# Fitting a minibinder to a DUF3368 protein

A phenylalanine sits on a helix of our target, a DUF3368 domain-containing protein, offering a greasy ring right beside positively charged lysines. The site also takes in a cluster of isoleucines and a loop carrying a serine. Facing it is a helical minibinder of 68 residues. All structures and outcomes here are computed rather than measured, so real binding may differ.

The target sequence: MHRIIICDTSCFIILSKIGELDILQKLYGEIITTPDIAEEFGEILPDWVNIKSAESQNTQRILETQIDKGESSAIALALEVANSTLILDDFKARKIAQNLGLVFTGTIGIIIKAKLNGVIPSIKPFLEKIKATDFRISFEIEIQALKEAGE

The starting binder: NKEEEKELKEREIEKIKEFFKKNGEEKVFEVFEYNLKKLDYEDLKDIYEDFKKNGGNPEERLFKLLVR

Modelled complex:
């Protein structure tokens, strides 16, 4: 069974800023996001990104008391899908996903996975470009990411 | 206020640091210190309580929770 990938705003922003948005397509084929995330991102998303929303709005409204609307919409959708992985970078959203038993990763996680799956030859160029953005990573985290990528 | 929030955060970060020092895991704190400092007080408190309640490999848990 193919796992459904639900992508949050931060991953779209980070990968777009470094010119590497297509890594999502190369790694997963098609990506799902929500209307709220598409609106927050504010740019035209590629045709391999499918927009879908959760049927129940109550779950999203409850989550919005703790996290932003985009993250809430992604988690609400993930709760309605049998096999999903969320791409979330915000700690509070990741903690909620964890407490709900949902599977998640983040932008650094998908870059590591792309390297391990042979989609990209190295994570180093990606990390260098990310360090030039507002999504800064510490030297220690960079070392750990390289280690996990087998570099 | 803003100054009180900063002080609460710094106190909670110090509690997390001392937790790792007591367990001989100072290096784990150093790896994640930057990312921990970006969190608000409630998140830092949740992390501290989680580590008090649970065992396992804190380096792998923090990397998965904060980064990966």
């Amino acid at each position: 069974m193919h796992r459904i990938i639900i992508c949050d705003t931060s991953c779209f922003i980070i990968l777009s800023k470094i010119g590497e948005l297509d890594i999502l397509q190369k790694l997963y084929g098609e990506i799902i996001t929500t209307p709220d995330i598409a609106e927050e991102f504010g740019e035209i998303l590629p045709d391999w990104v499918n927009i879908k929303s959760a049927e129940s709005q109550n779950t999203q409204r409850i989550l919005e008391t703790q996290i932003d609307k985009g993250e809430s919409s992604a988690i609400a959708l993930a709760l309605e899908v049998a096999n999903s992985t969320l791409i979330l970078d915000d700690f509070k959203a990741r903690k909620i996903a964890q407490n709900l038993g949902l599977v998640f990763t983040g932008t650094i996680g998908i870059i590591i996975k792309a390297k391990l799956n042979g989609v990209i030859p190295s994570i180093k160029p990606f990390l260098e470009k990310i360090k030039a953005t507002d999504f800064r990573i510490s030297f220690e985290i960079e070392i750990q990411a390289l280690k996990e990528a087998g570099e | 206020n803003k100054e009180e929030e900063k002080e609460l955060k710094e106190r909670e970060i110090e509690k997390i640091k001392e937790f790792f020092k007591k367990n001989g895991e100072e290096k784990v704190f150093e790896v994640f210190e930057y990312n921990l400092k970006k969190l608000d007080y409630e998140d830092l408190k949740d992390i501290y309580e989680d580590f008090k309640k649970n065992g396992g490999n804190p380096e792998e848990r923090l990397f998965k929770l904060l980064v990966r």

Each round makes one or more substitutions in the current lead, the best design so far, and they carry forward only if the variant is predicted to do better.

## The serine loop and the isoleucine cluster

Round 1 tries Tyr34Glu on the binder's second helix, where the tyrosine rests against target Ser138. This would impair recognition of the target: true? True, the prediction is worse. The variant finds no reliable placement, perhaps because a charged, flexible glutamate cannot replace a broad ring.

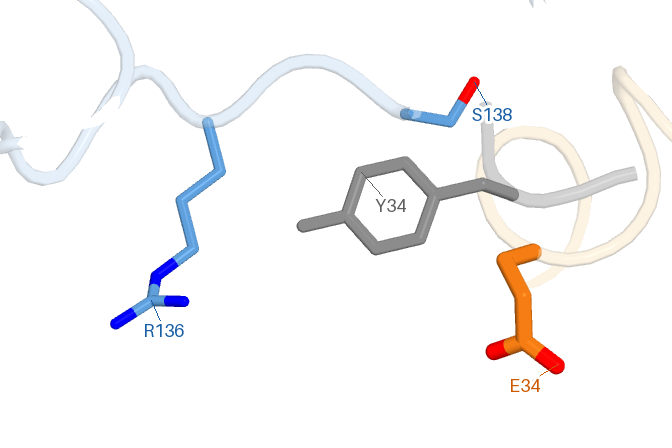
Tyr34Glu laid onto the earlier pose near target Arg136 and Ser138, with the old side chain gray, the new one orange and target residues blue. Here and below, any dashes link polar atoms that lie close in one sampled model; the description keeps to bonds found in a majority of the models.

Round 2 combines Val31Gly, Glu59Asn, Phe63Trp and Val67Phe. Binder Val31 touches target Glu140, and Glu59 touches target Gln144. Phe63 lies across the target's Ile112, Gln144, Ala145 and Glu148, and Val67 meets its Ile108 and Ile141. Keep or toss, binding-wise? Keep: predicted binding improves, and this becomes the current lead.

Gly31 makes a backbone hydrogen bond to target Ser138, while Asn59 only grazes Gln144. Trp63 adds target Ile108 and Ile141 to its neighbours and hydrogen-bonds to Glu148, and Phe67 keeps the valine's partners. Fuller coverage of the isoleucines may help, but this round cannot credit any one substitution.

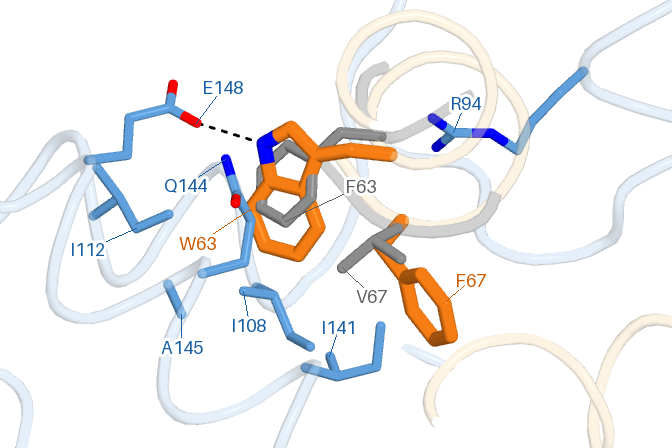
Phe63Trp and Val67Phe among target Ile108, Ile112, Ile141 and Glu148.

Round 3 brings Gly31Ala, Leu65Ala, Phe67Val and Arg68Ala. Besides the Gly31 and Phe67 contacts just described, Leu65 leans on target Phe91 and has a backbone hydrogen bond to Arg94. Arg68, the binder's terminal residue, hydrogen-bonds to target Thr105 and Gly106, touches Gly109 and forms a salt bridge with Glu148. Can this variant out-bind the current lead? No, it is predicted to fall far short. No dependable complex emerges, plausibly because several contacting side chains shrink at once.

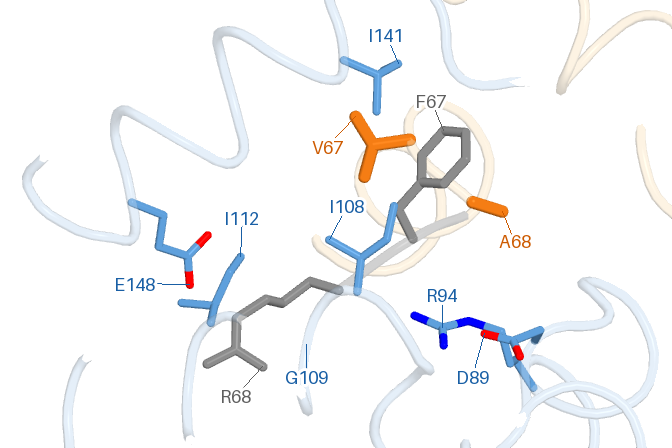
Phe67Val and Arg68Ala laid onto the earlier pose, near target Arg94, Ile108, Ile141 and Glu148.

Round 4 makes Phe67Val alone, replacing the ring that meets target Ile108 and Ile141. Does it tend to improve or spoil binding? In the model, it spoils it. Valine reaches the same isoleucines, so the ring's advantage probably lies in filling the space better. This isolates Phe67 as a useful part of round 2.

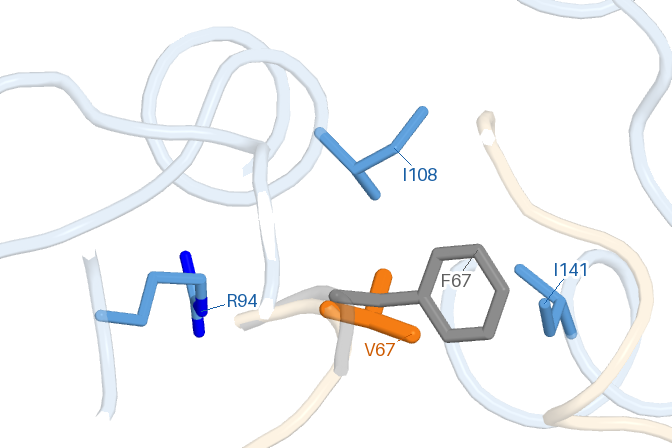
Phe67Val beside target Arg94, Ile108 and Ile141.

## Around the binder's tail

Round 5 tries Asn1Ser, Phe20Ala, Leu65Ile and Arg68Ser. Binder Asn1 and Phe20 have no consistent target contact, whereas Leu65 meets target Phe91 and Arg68 pairs with target Glu148. Tighter or looser? Far looser, by prediction, with no trustworthy binding arrangement. Losing the arginine is one suspect, though removing Phe20 could also unsettle the binder's own fold.

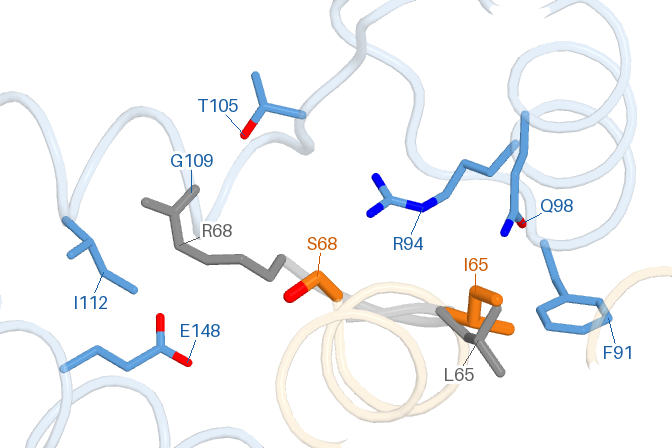
Arg68Ser and Leu65Ile with target Phe91, Arg94, Thr105 and Glu148.

Round 6 makes Leu65Trp, at the leucine that touches target Phe91 and bonds to Arg94. Is it true that this would impair recognition? Not true; predicted recognition stays about steady, and the leucine remains. Tryptophan still meets Phe91 but loses the Arg94 bond, while binder Arg68 trades target Thr105 and Gly109 for Arg94. These shifts may roughly cancel.

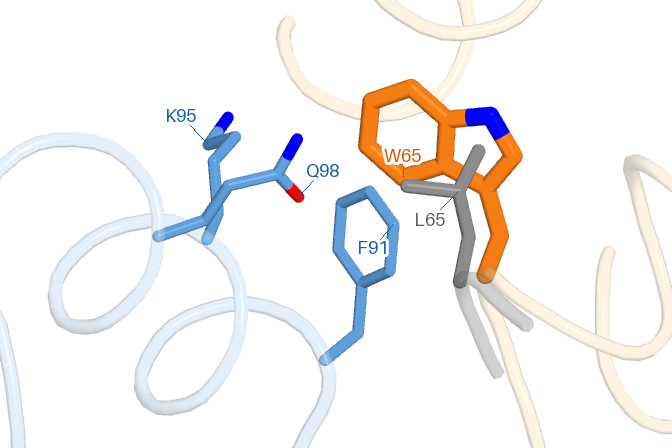
Leu65Trp beside target Phe91, Lys95 and Gln98.

Round 7 tries Phe32Tyr, on a second-helix ring that sits against target Ile141. Keep or toss? Keep; modelled binding improves, and Tyr32 joins the current lead. It touches the same isoleucine, so the contacts do not explain the gain. The hydroxyl may simply suit a partly exposed spot.

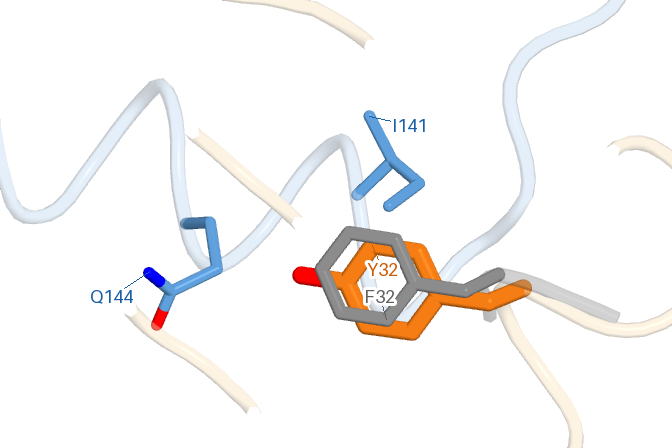
Phe32Tyr next to target Ile141 and Gln144.

Round 8 makes Arg68Leu, changing only the residue that links target Thr105, Gly106, Gly109 and Glu148. Can it out-bind the current lead? No, its computed binding is far weaker, and its placement becomes uncertain. Leucine offers neither a charge nor side-chain hydrogen bonds, which suggests that greasy contact is not enough here.

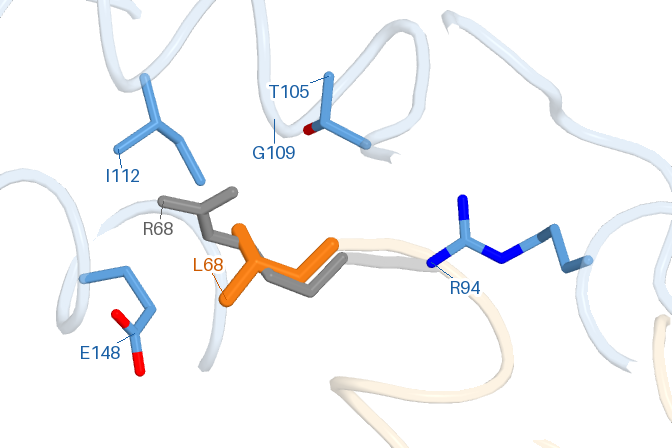
Arg68Leu near target Thr105, Gly109 and Glu148.

Round 9 replaces that same partner of target Glu148 with a ring, through Arg68Phe. Would that improve binding or spoil it? It is predicted to spoil it badly. Again the model cannot settle on a complex. Bulk seems no replacement for arginine's positive charge beside a glutamate.

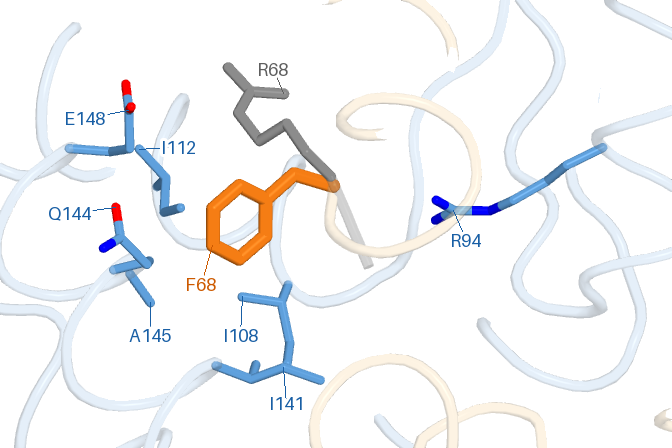
Arg68Phe with target Arg94, Ile108, Ile112 and Glu148.

## The target's Arg136 loop and lysine patch

Round 10 tries Asn35Trp, where the binder's asparagine has no lasting contact with the target. Tighter or looser? Tighter, the model predicts, and Trp35 is carried forward.

The tryptophan lies against target Phe135 and Arg136 and hydrogen-bonds to the Arg136 backbone. Its large ring and NH donor likely let it use surface the asparagine left idle. Elsewhere, binder Glu60 gains a salt bridge to target Lys147, while Arg68 loses some of its contact with the target's Thr105 to Gly109 stretch but keeps Glu148.

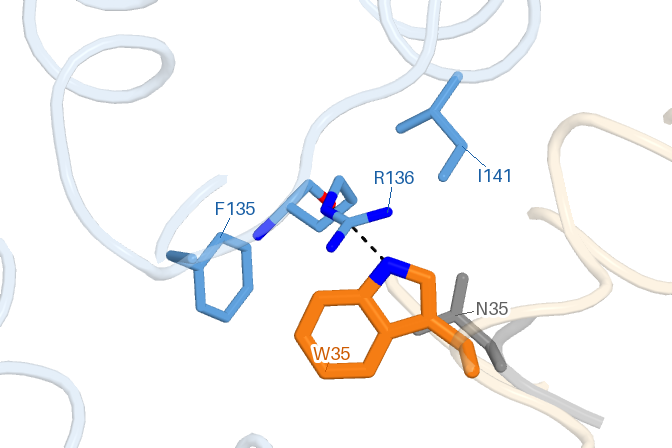
Asn35Trp beside target Phe135, Arg136 and Ile141.

Round 11 makes Asp43Lys on the binder's third helix, where the aspartate touches target Phe91 and forms salt bridges with Lys92 and Lys95. This would impair recognition: true? True, and the predicted loss is large. Lys43 still touches Phe91 and Lys92, but the salt bridges vanish. Binder Leu39 also leaves Phe91, and binder Asp40 loses its bridge to Lys92. Repulsion between lysines probably loosens this whole edge.

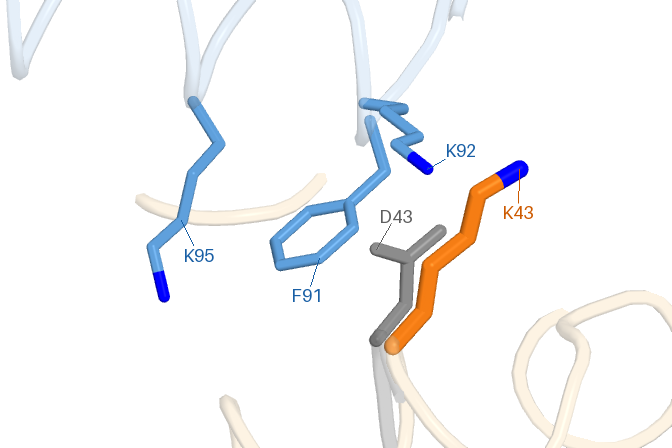
Asp43Lys facing target Phe91, Lys92 and Lys95.

Round 12 combines Val28Leu, Trp35Tyr, Leu39Phe and Asp40Tyr. On the target, the old residues engage Glu140, the Phe135 and Arg136 pair, Phe91 and Lys92, respectively. Keep or toss? Toss; predicted binding is far worse.

Leu28 hardly reaches Glu140, and Phe39 stays on Phe91. Tyr35 bonds to the backbone of target Arg136 and Ser138 without tryptophan's packing. Tyr40 has no steady partner, salt bridges to target Lys95 and Lys147 are also lost, and binder Glu30 comes close to the like-charged Glu140. Poorer charge pairing is a plausible cause, though the blame cannot be divided.

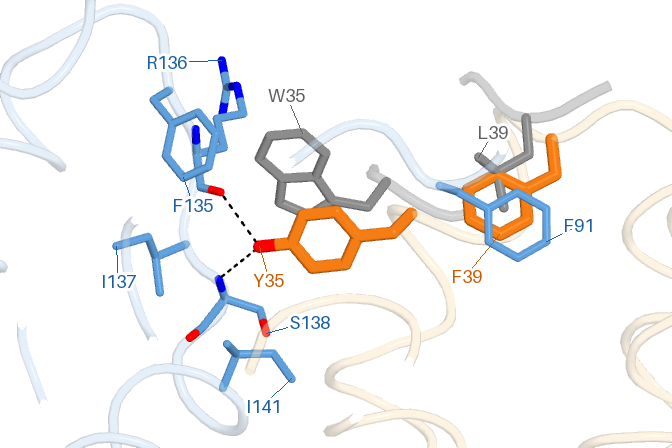
Trp35Tyr and Leu39Phe with target Phe91, Phe135, Arg136 and Ser138.

## Along the binder's fourth helix

Round 13 tries Val28Arg, Asp46Arg, Trp63Val and Arg68Asp. Val28 touches target Glu140, Asp46 pairs with target Lys95, Trp63 covers the isoleucine cluster, and Arg68 pairs with target Glu148. Can the variant out-bind the current lead? No, it falls far short in the prediction, with no convincing docked position. The charge reversals would set like against like, and valine would leave the cluster less covered. Any of these could contribute.

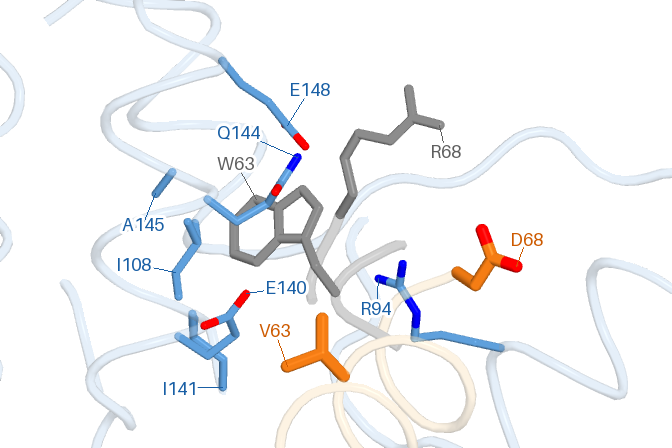
Trp63Val and Arg68Asp near target Arg94, Ile108, Ile141 and Glu148.

Round 14 brings Trp35Tyr, Asp46Glu, Asn59Glu and Trp63Phe. The outgoing residues meet the target's Arg136 loop, Lys95, Gln144 and isoleucine cluster, in that order. Does this set improve or spoil binding? It seems to do neither in the model, so the current lead stands.

Tyr35 bonds to the loop's backbone and touches target Ile141, Glu46 meets Lys95 without a salt bridge, Glu59 stays on Gln144, and Phe63 covers much of tryptophan's ground. The tie could mean that each change is mild, or that gains offset losses.

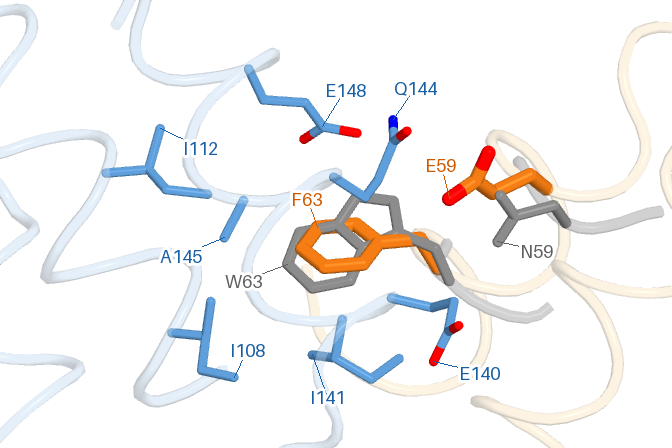
Trp63Phe and Asn59Glu beside target Ile112, Ile141, Gln144 and Glu148.

Round 15 makes Leu66Phe, at a leucine resting on target Phe91. Tighter or looser? Neither, really, by prediction, and Leu66 stays. The new ring also meets Phe91, while some packing at target Lys92, Lys95 and Glu140 slips away. As at binder position 65, an aromatic side chain seems to offer no net benefit.

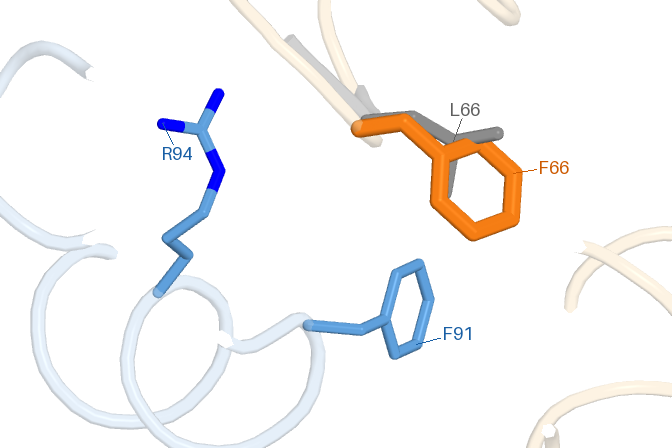
Leu66Phe next to target Phe91 and Arg94.

Round 16 makes Trp63Phe alone. The tryptophan spans target Ile108, Ile112, Ile141, Gln144 and Ala145 and hydrogen-bonds to Glu148. Is it true that the swap would impair recognition? Not true; predicted recognition improves, and Phe63 returns to the current lead.

Phenylalanine gives up Ile108 and the hydrogen bond, but binder Phe67 now regains contact with Ile108. The smaller ring may let the two share the cluster more comfortably. Round 2 may therefore have succeeded despite its tryptophan, and round 14's other substitutions appear to have masked this gain.

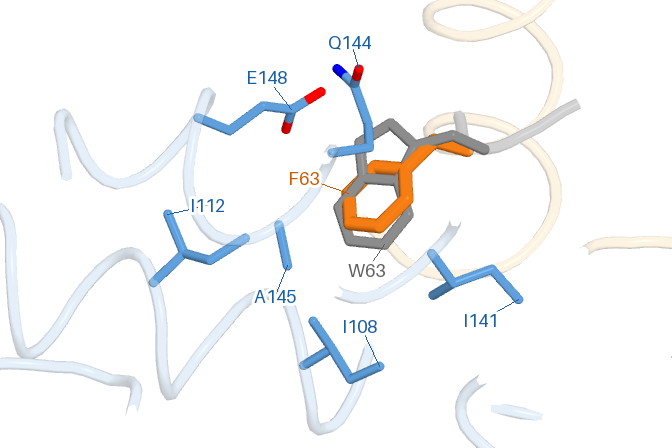
Trp63Phe among target Ile108, Ile112, Ile141 and Glu148.

Round 17 tries Leu65Ile, where the leucine now holds only its backbone hydrogen bond to target Arg94. Keep or toss? Either would do; computed binding is about the same, so the current lead keeps leucine. Isoleucine preserves the bond and adds contact with target Phe91. A backbone interaction may care little about the side chain, although tryptophan's earlier tie suggests that even this bond can be compensated for.

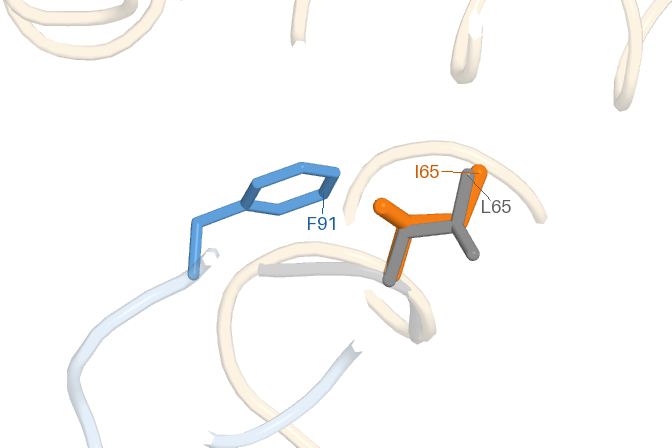
Leu65Ile beside target Phe91.

## The whole interface

The best design comes from round 16 and is predicted to bind far better than the start, with a confidently modelled interface. It carries Val31Gly, Phe32Tyr, Asn35Trp, Glu59Asn and Val67Phe.

Its sequence: NKEEEKELKEREIEKIKEFFKKNGEEKVFEGYEYWLKKLDYEDLKDIYEDFKKNGGNPNERLFKLLFR

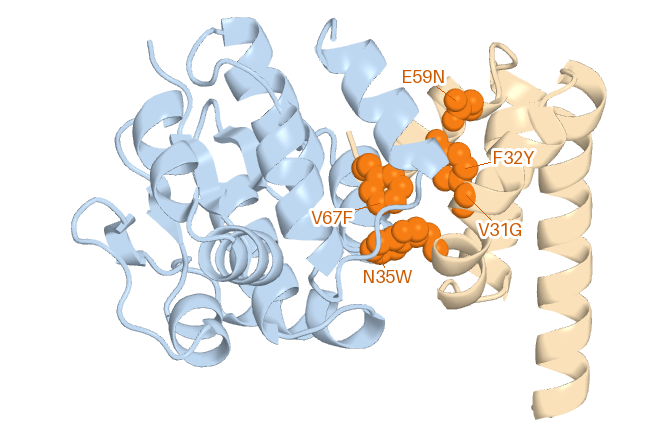
The final complex, with the target pale blue, the binder pale orange and side chains that differ from the start as orange spheres.

The predictions favor well-fitted aromatic rings on the target's isoleucines: phenylalanine at binder positions 63 and 67, and tyrosine at 32. Size needs matching to the spot, since valine does worse at 67 and tryptophan does worse at 63. Along the target's Arg136 loop, they favor binder Trp35 and keeping Tyr34. Binder Gly31 and Asn59 make hydrogen bonds, but neither is tested alone.

For charge, the predictions favor binder Arg68 opposite target Glu148, and acidic side chains opposite target Lys92 and Lys95, most clearly at binder position 43 and probably also at 40 and 46. Around target Phe91, the binder's existing leucines and isoleucine appear sufficient, and larger rings at 65 or 66 bring no predicted gain. The changes to avoid, by these predictions, are glutamate at 34, a positive charge at 43 and giving up the arginine at 68.